Researcher: The target is a bacterial DUF5615 domain-containing protein, and the binder is an antibody Fv. Residues are numbered straight along each chain.

Target: MKCLIDNQLPPALARFLTSRGVEAIHVTEVGLAEARDRDIWNYTLEHNYVLVTKDDDFLNISSQSPGGQFVWVRLGNCRAPELLQAFDRVWSATEACLNKGDRVVEIR

Starting VH and VL: VH: EVQLLESGGGLVQPGGSLRLSCAASGFTFSDYAMSWVRQAPGKGLEWVSAISKSSSAIYYADSVKGRFTISRDNSKNTLYLQMNSLRAEDTAVYYCAKHRSSFTALEFWGQGTLVTVSS VL: DIQMTQSPSSLSASVGDRVTITCRASQSIIPLLNWYQQKPGKAPKLLIYAASKLQSGVPSRFSGSGSGTDFTLTISSLQPEDFATYYCQQYFDDVSTFGQGTKVEIK

The two are predicted to dock like this:
């Protein structure tokens, strides 16, 4: 599984997922920090990434351009340490849902 | 075999400038983030700067921000560090290092080049 | 910046001893910590990444543990070639930092 971390989320999340054996990169590492949401989604489809994002626009975008998966992060505004602690607790379950083929996995 | 070869070190006066180069071989340079790490004589390691594979993400230690500029030329497999407004505390061996993936662990290191900032 | 504090600053041990080096972060870094070995006059070498994962080619007597703020590097049976200085490094923050180092001397 490969993950692309959207700009609203910290680069440390990509480093955390890599520590869990998941290939992960942040959009800033591939020049997508200022890209439109559709361009980010197309990049995930072309390169077979699971998108990890706070942005709910991807609900509609993914319906219009199917074949991909994303994790929808609804943890509000929290600092990176709290965010990563939340991911530490829930990532195994999140990964299991993605492996079952769930198109959208929500983290609350 | 991964090889990283630093060059461009030397003696420079305070306030001067120096450009370091790191020639990379044995891996696809354009696929990896790179860092500079320095070590003052008899002291510990200090991370200086990192650059993503596409140069789109760049980070600096506070001690060098505004004075040092990291860059890379992927067509030449070369990493650079432009050092301006040099101070005595910048005296160190400067290592070029390749990240394992993204901005994670520093998997391979060069042998370093000595920069001495002295009157 | 996240400050990394290593303990002890130096130690002496005999061949065959179990050696433990600790590293404490000023805030939680989850498992985003690396360990490096540096021998005199040489560049550092990566030993452990992600707190506990052994780098390829590193002997199994080296192990890492910890999460949050407290981390350890353990050498289960010290060998003569393990005389070196050991550094931890956090990579949780975009601005990475090293600990001050722990020098291991063989009696």
């Amino acid at each position: 599984m490969k993950c692309l971390i959207d700009n609203q989320l910290p680069p440390a999340l990509a480093r955390f997922l890599t520590s869990r054996g998941v290939e992960a990169i942040h959009v800033t590492e591939v020049g997508l920090a200022e890209a439109r949401d559709r361009d980010i989604w197309n990049y995930t489809l072309e390169h077979n990434y699971v998108l990890v994002t706070k942005d709910d626009d991807f609900l509609n975008i993914s319906s219009q351009s199917p074949g991909g998966q994303f994790v929808w992060v609804r943890l509000g505004n929290c600092r990176a340490p709290e965010l990563l602690q939340a991911f530490d607790r829930v990532w195994s379950a999140t990964e299991a849902c993605l492996n079952k083929g769930d198109r959208v996995v929500e983290i609350r | 075999e991964v090889q990283l070869l630093e060059s461009g070190g030397g003696l420079v006066q305070p306030g001067g400038s120096l450009r370091l180069s790191c020639a990379a071989s044995g891996f696809t340079f354009s696929d990896y983030a790179m860092s500079w790490v320095r070590q003052a004589p008899g002291k510990g390691l200090e991370w200086v700067s990192a650059i993503s594979k596409s140069s789109s993400a760049i980070y600096y230690a506070d001690s060098v921000k505004g004075r040092f500029t990291i860059s890379r030329d992927n067509s030449k497999n070369t990493l650079y560090l432009q050092m301006n407004s040099l101070r005595a505390e910048d005296t160190a061996v400067y290592y070029c290092a390749k990240h394992r993936s993204s901005f994670t662990a520093l998997e391979f290191w060069g042998q370093g080049t000595l920069v001495t900032v002295s009157s | 910046d996240i400050q990394m504090t290593q303990s002890p600053s130096s130690l002496s041990a005999s061949v065959g001893d179990r050696v433990t080096i600790t590293c404490r972060a000023s805030q939680s870094i989850i498992p985003l910590l690396n360990w490096y070995q540096q021998k005199p006059g040489k560049a550092p070498k990566l030993l452990i990444y992600a707190a506990s994962k052994l780098q390829s080619g590193v002997p199994s007597r080296f192990s890492g543990s910890g999460s949050g703020t407290d981390f350890t590097l353990t050498i289960s049976s010290l060998q003569p070639e393990d005389f070196a200085t050991y550094y931890c490094q956090q990579y949780f923050d975009d601005v990475s930092t090293f600990g001050q180092g722990t020098k291991v001397e063989i009696k």

Modeller: Everything here, structures and outcomes alike, is computed from a model's own scoring of the interface; none of it is measured.

Researcher: The first trial pairs VH S54T in CDR-H2 with VH S102G in CDR-H3. What did the two serines do?

Modeller: Each reaches the target's E29, on a helix. The S54 side chain hydrogen-bonds to the backbone of E29, and S102 hydrogen-bonds to E29 as well. The pair comes out level with the incumbent in the prediction, so the starting design stays. T54 keeps its hydrogen bond, as expected of another small hydroxyl residue, while G102 has no side chain to bond with and only grazes E29. The trial can't separate the two effects.

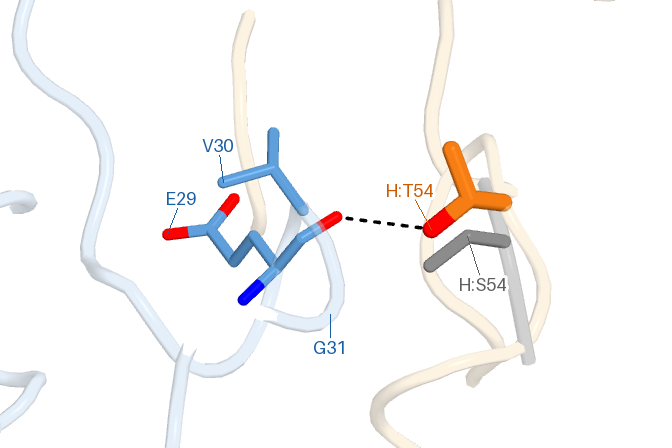
VH S54T beside target residues E29, V30 and G31, with the old side chain in gray, the new one in orange and the target in blue. These views use one predicted model apiece and draw its polar contacts as dashes; the text follows the consensus of the predictions, so the two can differ.

Researcher: Next is VL F92P, in CDR-L3.

Modeller: F92 lays its ring against the target's A80, P81 and L84, and its backbone hydrogen-bonds to target R15. The change is predicted to destabilize the complex severely, and the incumbent is kept. The model finds no arrangement it trusts, so P92's contacts can't be read. A likely reason is the loss of a large aromatic side chain from a nonpolar patch.

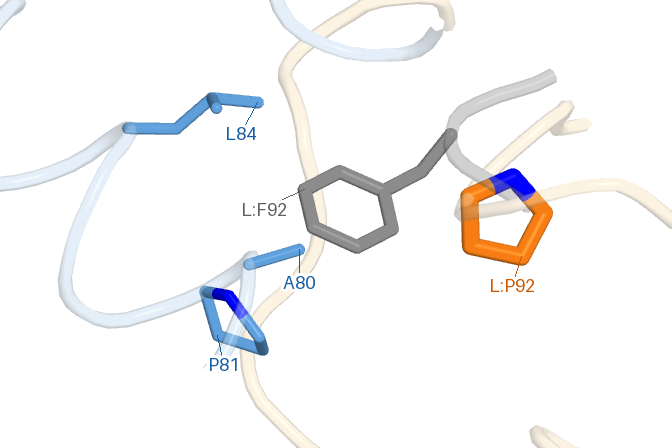
VL F92P, with the variant laid onto the earlier design's pose, near target residues A80, P81 and L84.

Researcher: Back to CDR-H2, with VH S54Q. This puts a longer, still polar side chain where S54 bonds to the backbone of target E29.

Modeller: There is no real difference from the incumbent in the prediction, and the change is not carried forward. Q54 gives up the hydrogen bond and makes only slight contact with the target's E29 and V30. That suggests this one bond counts for little in the model.

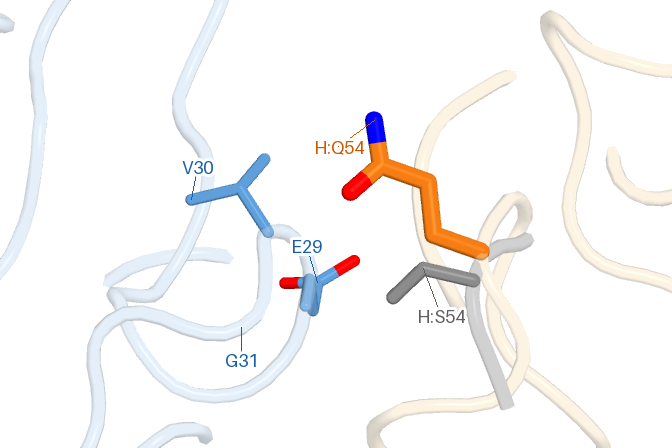
VH S54Q beside target residues E29, V30 and G31.

Researcher: And its neighbour, VH K53Q? That removes a positive charge.

Modeller: K53 sits loosely near the target's E29 and V30. With Q53 the design falls behind in the prediction, a plain loss, and the incumbent remains. Q53 touches only E29, and lightly. Across the interface, VL A50 also loses its packing on target S19. These small shifts don't clearly explain the result.

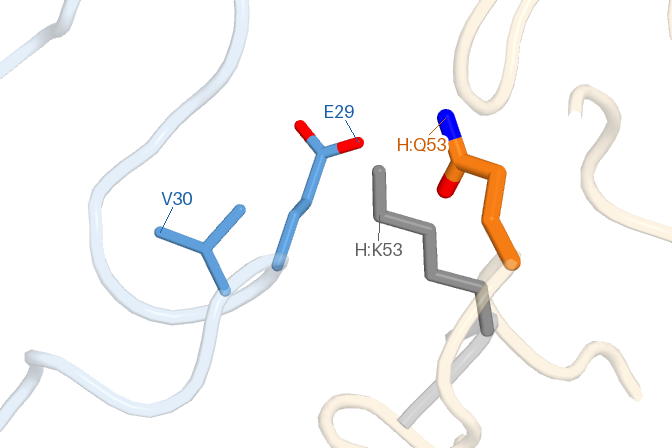
VH K53Q beside target residues E29 and V30.

Researcher: The next change is VL L32F, in CDR-L1, one nonpolar side chain for a larger one.

Modeller: L32 packs on the target's R15 and F16, near the middle of the VL contact. A large predicted loss follows, and the incumbent holds. No reliable pose emerges for F32. Perhaps the bigger ring doesn't fit where leucine does, though without a pose that is only an inference.

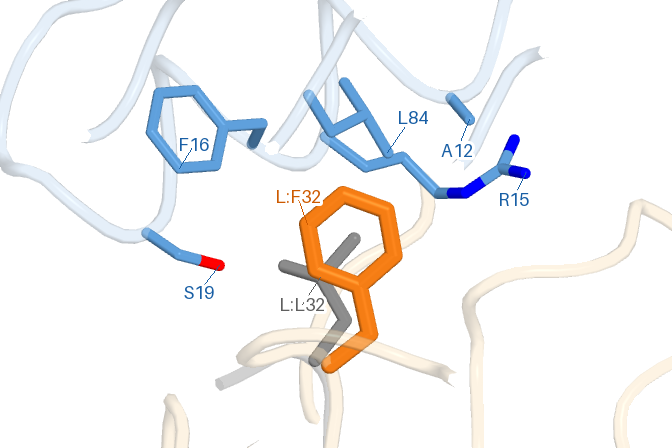
VL L32F among target residues A12, R15, F16, S19 and L84.

Researcher: Then two VL changes together: A50H in CDR-L2 and F92D in CDR-L3.

Modeller: A50 packs on the target's S19, and F92 covers A80, P81 and L84 while its backbone bonds to R15. Together the changes are predicted to destabilize the complex badly, so neither is kept. Again the model can't place the variant with confidence. A charged aspartate is a poor match for F92's nonpolar patch, which may contribute, but the share due to A50H is unknown.

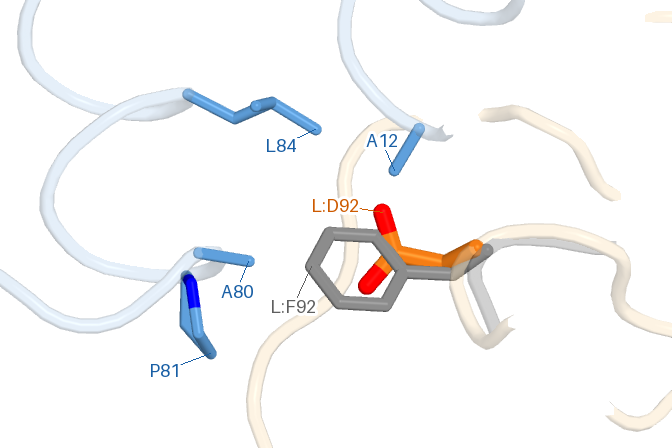
VL F92D, with the variant laid onto the earlier design's pose, near target residues A12, A80, P81 and L84.

Researcher: In CDR-H3, VH S101H. What does S101 contribute?

Modeller: Very little: it brushes the target's T18. H101 comes out ahead in the prediction and becomes part of the new incumbent. It packs on target T18 and E23, and its side chain hydrogen-bonds to the backbone of A24, on a strand. A larger side chain that can also hydrogen-bond probably makes use of surface the serine left mostly untouched.

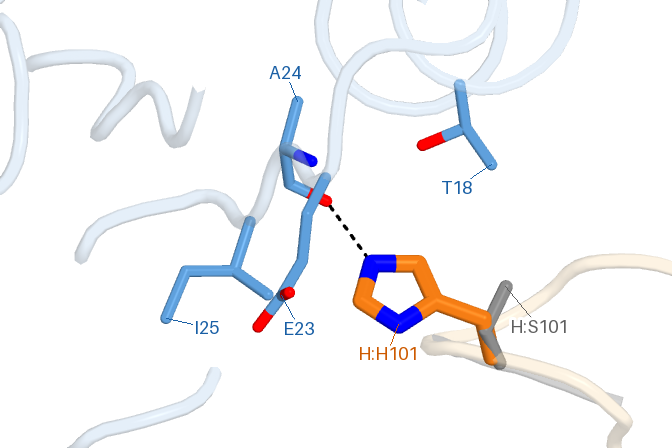
VH S101H beside target residues T18, E23, A24 and I25.

Researcher: With H101 in place, the next trial joins VH K53H and VH S54T.

Modeller: K53 still only skims the target's E29 and V30, and S54 bonds to the backbone of E29. The pair brings a predicted gain, and both changes are carried forward. Yet the contacts look much the same: H53 touches E29 and V30 just as lightly, and T54 keeps the hydrogen bond. They don't explain the gain, and the trial doesn't show which change earns it.

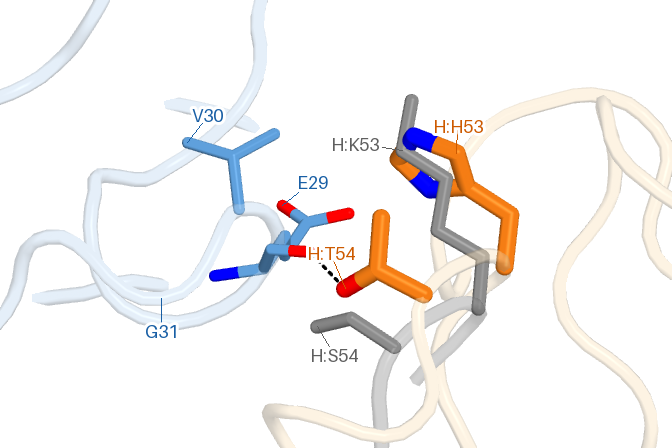
VH K53H and S54T beside target residues E29, V30 and G31.

Researcher: VH F103R now, in CDR-H3, trading an aromatic ring for a positive charge.

Modeller: F103 packs on the target's E29. The arginine is predicted to destabilize the complex heavily, and the incumbent stands. R103 lies close to target R15, which carries the same charge. VH S56 loses hydrogen bonds to the backbone of T28 and E29, and H101 loses its bond to A24. VH T104 now packs on R15 and VL Y91 bonds to S19, without making up the deficit. Losing the phenylalanine's packing is a likely cost, with charge repulsion perhaps adding to it.

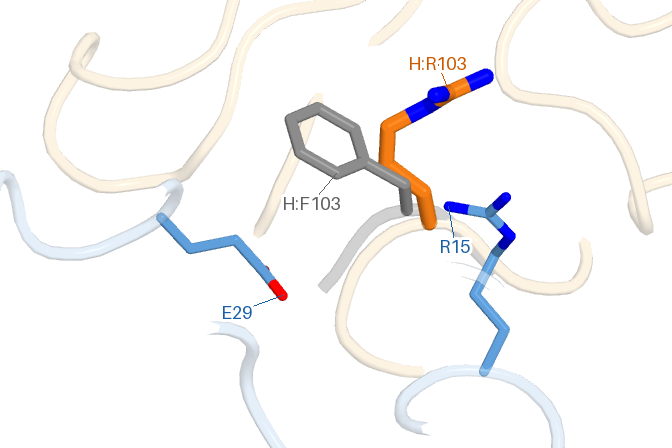
VH F103R beside target residues R15 and E29.

Researcher: On the light chain, VL I30F in CDR-L1.

Modeller: I30 packs on the target's F16, L84 and Q85. F30 puts the design ahead in the prediction, and it joins the incumbent. The new ring keeps those three contacts and adds P81, while VL F92 gives up A80 and P81. A broad aromatic side chain plausibly suits this largely nonpolar surface better.

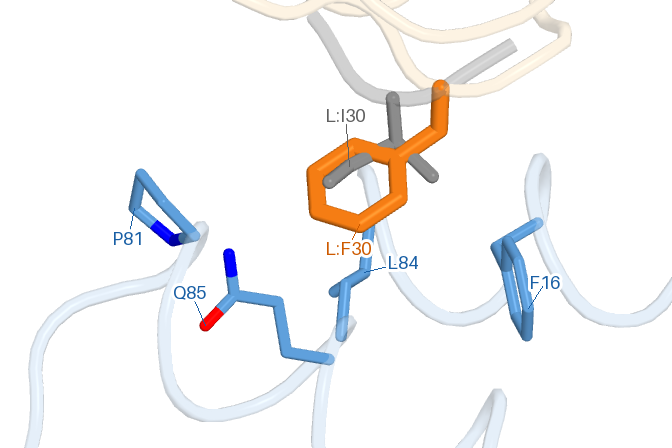
VL I30F beside target residues F16, P81, L84 and Q85.

Researcher: VL D94E, in CDR-L3, keeps the charge and lengthens the side chain. What is at stake?

Modeller: A salt bridge from D94 to the target's R15. The prediction barely distinguishes the two designs, so D94 stays. E94 keeps the salt bridge and also packs on target P11. The preserved negative charge fits the lack of change.

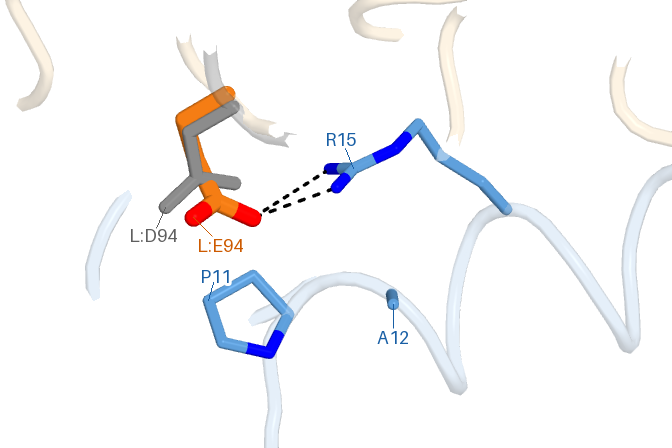
VL D94E beside target residues P11, A12 and R15.

Researcher: Position 103 again, this time VH F103H, against the same packing on target E29.

Modeller: Another large predicted loss, and F103 is retained. H103 makes only faint contact with the target's R15 and E29, and VH S52 loses a hydrogen bond to the backbone of E29. VH A57 gains packing on E29, and VL F92 regains A80 and P81, but the design still falls far behind. As with arginine, the phenylalanine's packing is gone, and histidine is smaller and more polar.

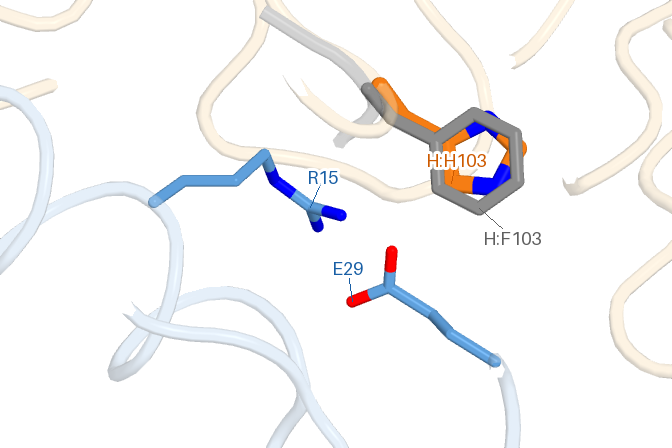
VH F103H beside target residues R15 and E29.

Researcher: VH Y59L, at the edge of CDR-H2?

Modeller: Y59 makes only passing contact with the target's P11 and T28. Leucine leaves the prediction essentially unmoved, and the incumbent is unchanged. L59 has no steady contact with the target, while VH A57 picks up packing on E29. Since Y59 did little, its loss probably costs little.

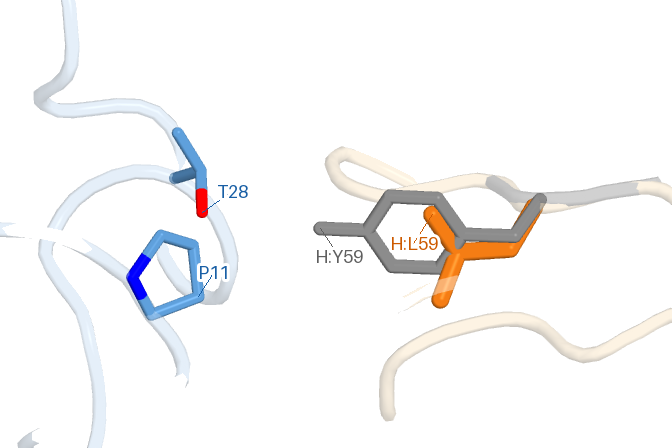
VH Y59L beside target residues P11 and T28.

Researcher: Another pair: VH A57Q in CDR-H2 with VL Y91F in CDR-L3.

Modeller: A57 packs on the target's T28. Y91 packs on R15 and hydrogen-bonds to it through its backbone. The pair is far behind in the prediction, and neither change is adopted. The model gives no dependable pose, so the contacts can't say which change does the harm. Glutamine may be too bulky for alanine's place, but that is untested alone.

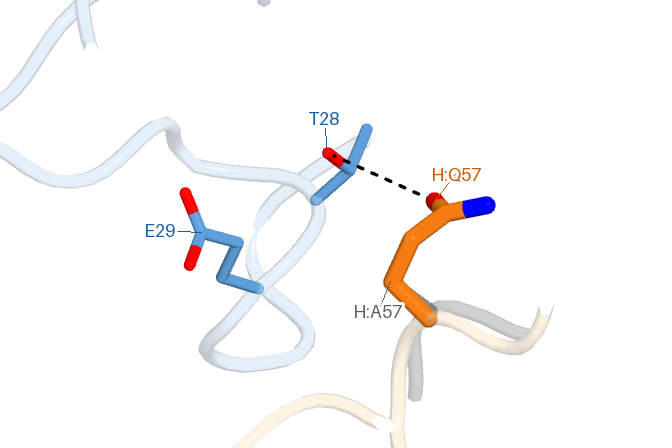
VH A57Q beside target residues T28 and E29.

Researcher: And VH H53F, where H53 lightly touches target E29 and V30?

Modeller: It ties with the incumbent in the prediction, so H53 stays. F53 does pack on the target's V30, as a nonpolar ring might, but the added contact brings no predicted benefit.

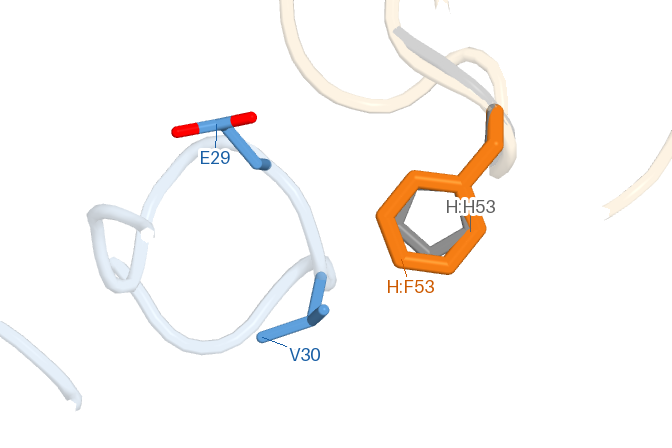
VH H53F beside target residues E29 and V30.

Researcher: Which design stands at the end?

Modeller: The one carrying VH K53H, S54T and S101H with VL I30F, a large predicted gain over the start.

Final VH and VL: VH: EVQLLESGGGLVQPGGSLRLSCAASGFTFSDYAMSWVRQAPGKGLEWVSAISHTSSAIYYADSVKGRFTISRDNSKNTLYLQMNSLRAEDTAVYYCAKHRHSFTALEFWGQGTLVTVSS VL: DIQMTQSPSSLSASVGDRVTITCRASQSIFPLLNWYQQKPGKAPKLLIYAASKLQSGVPSRFSGSGSGTDFTLTISSLQPEDFATYYCQQYFDDVSTFGQGTKVEIK

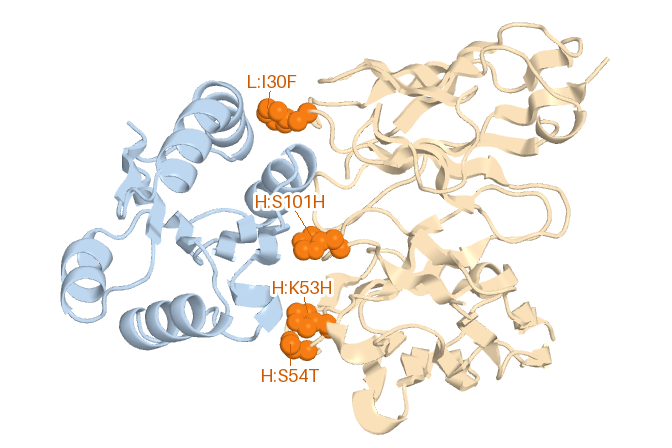
The whole final complex, with the target in pale blue, the binder in pale orange and the side chains that differ from the start as orange spheres.

Researcher: So what does this target want from a binder?

Modeller: On the light chain, the predictions favor nonpolar side chains over the target's F16, P81 and L84: phenylalanine at VL 30, leucine rather than phenylalanine at VL 32, and phenylalanine at VL 92, where proline fails and aspartate fails alongside A50H. At VL 94 they favor an acid facing target R15; aspartate and glutamate serve equally.

On the heavy chain, they favor phenylalanine at VH 103, against E29, and disfavor arginine and histidine there. Histidine at VH 101 is favored for reaching T18, E23 and the backbone of A24. VH 54 tolerates serine, threonine or glutamine, and VH 59 accepts leucine. At VH 53, glutamine is best avoided; histidine does well alongside S54T, and phenylalanine matches it. VH A57 and VL Y91 are safest left alone, since changing both together fails and neither has been tested singly.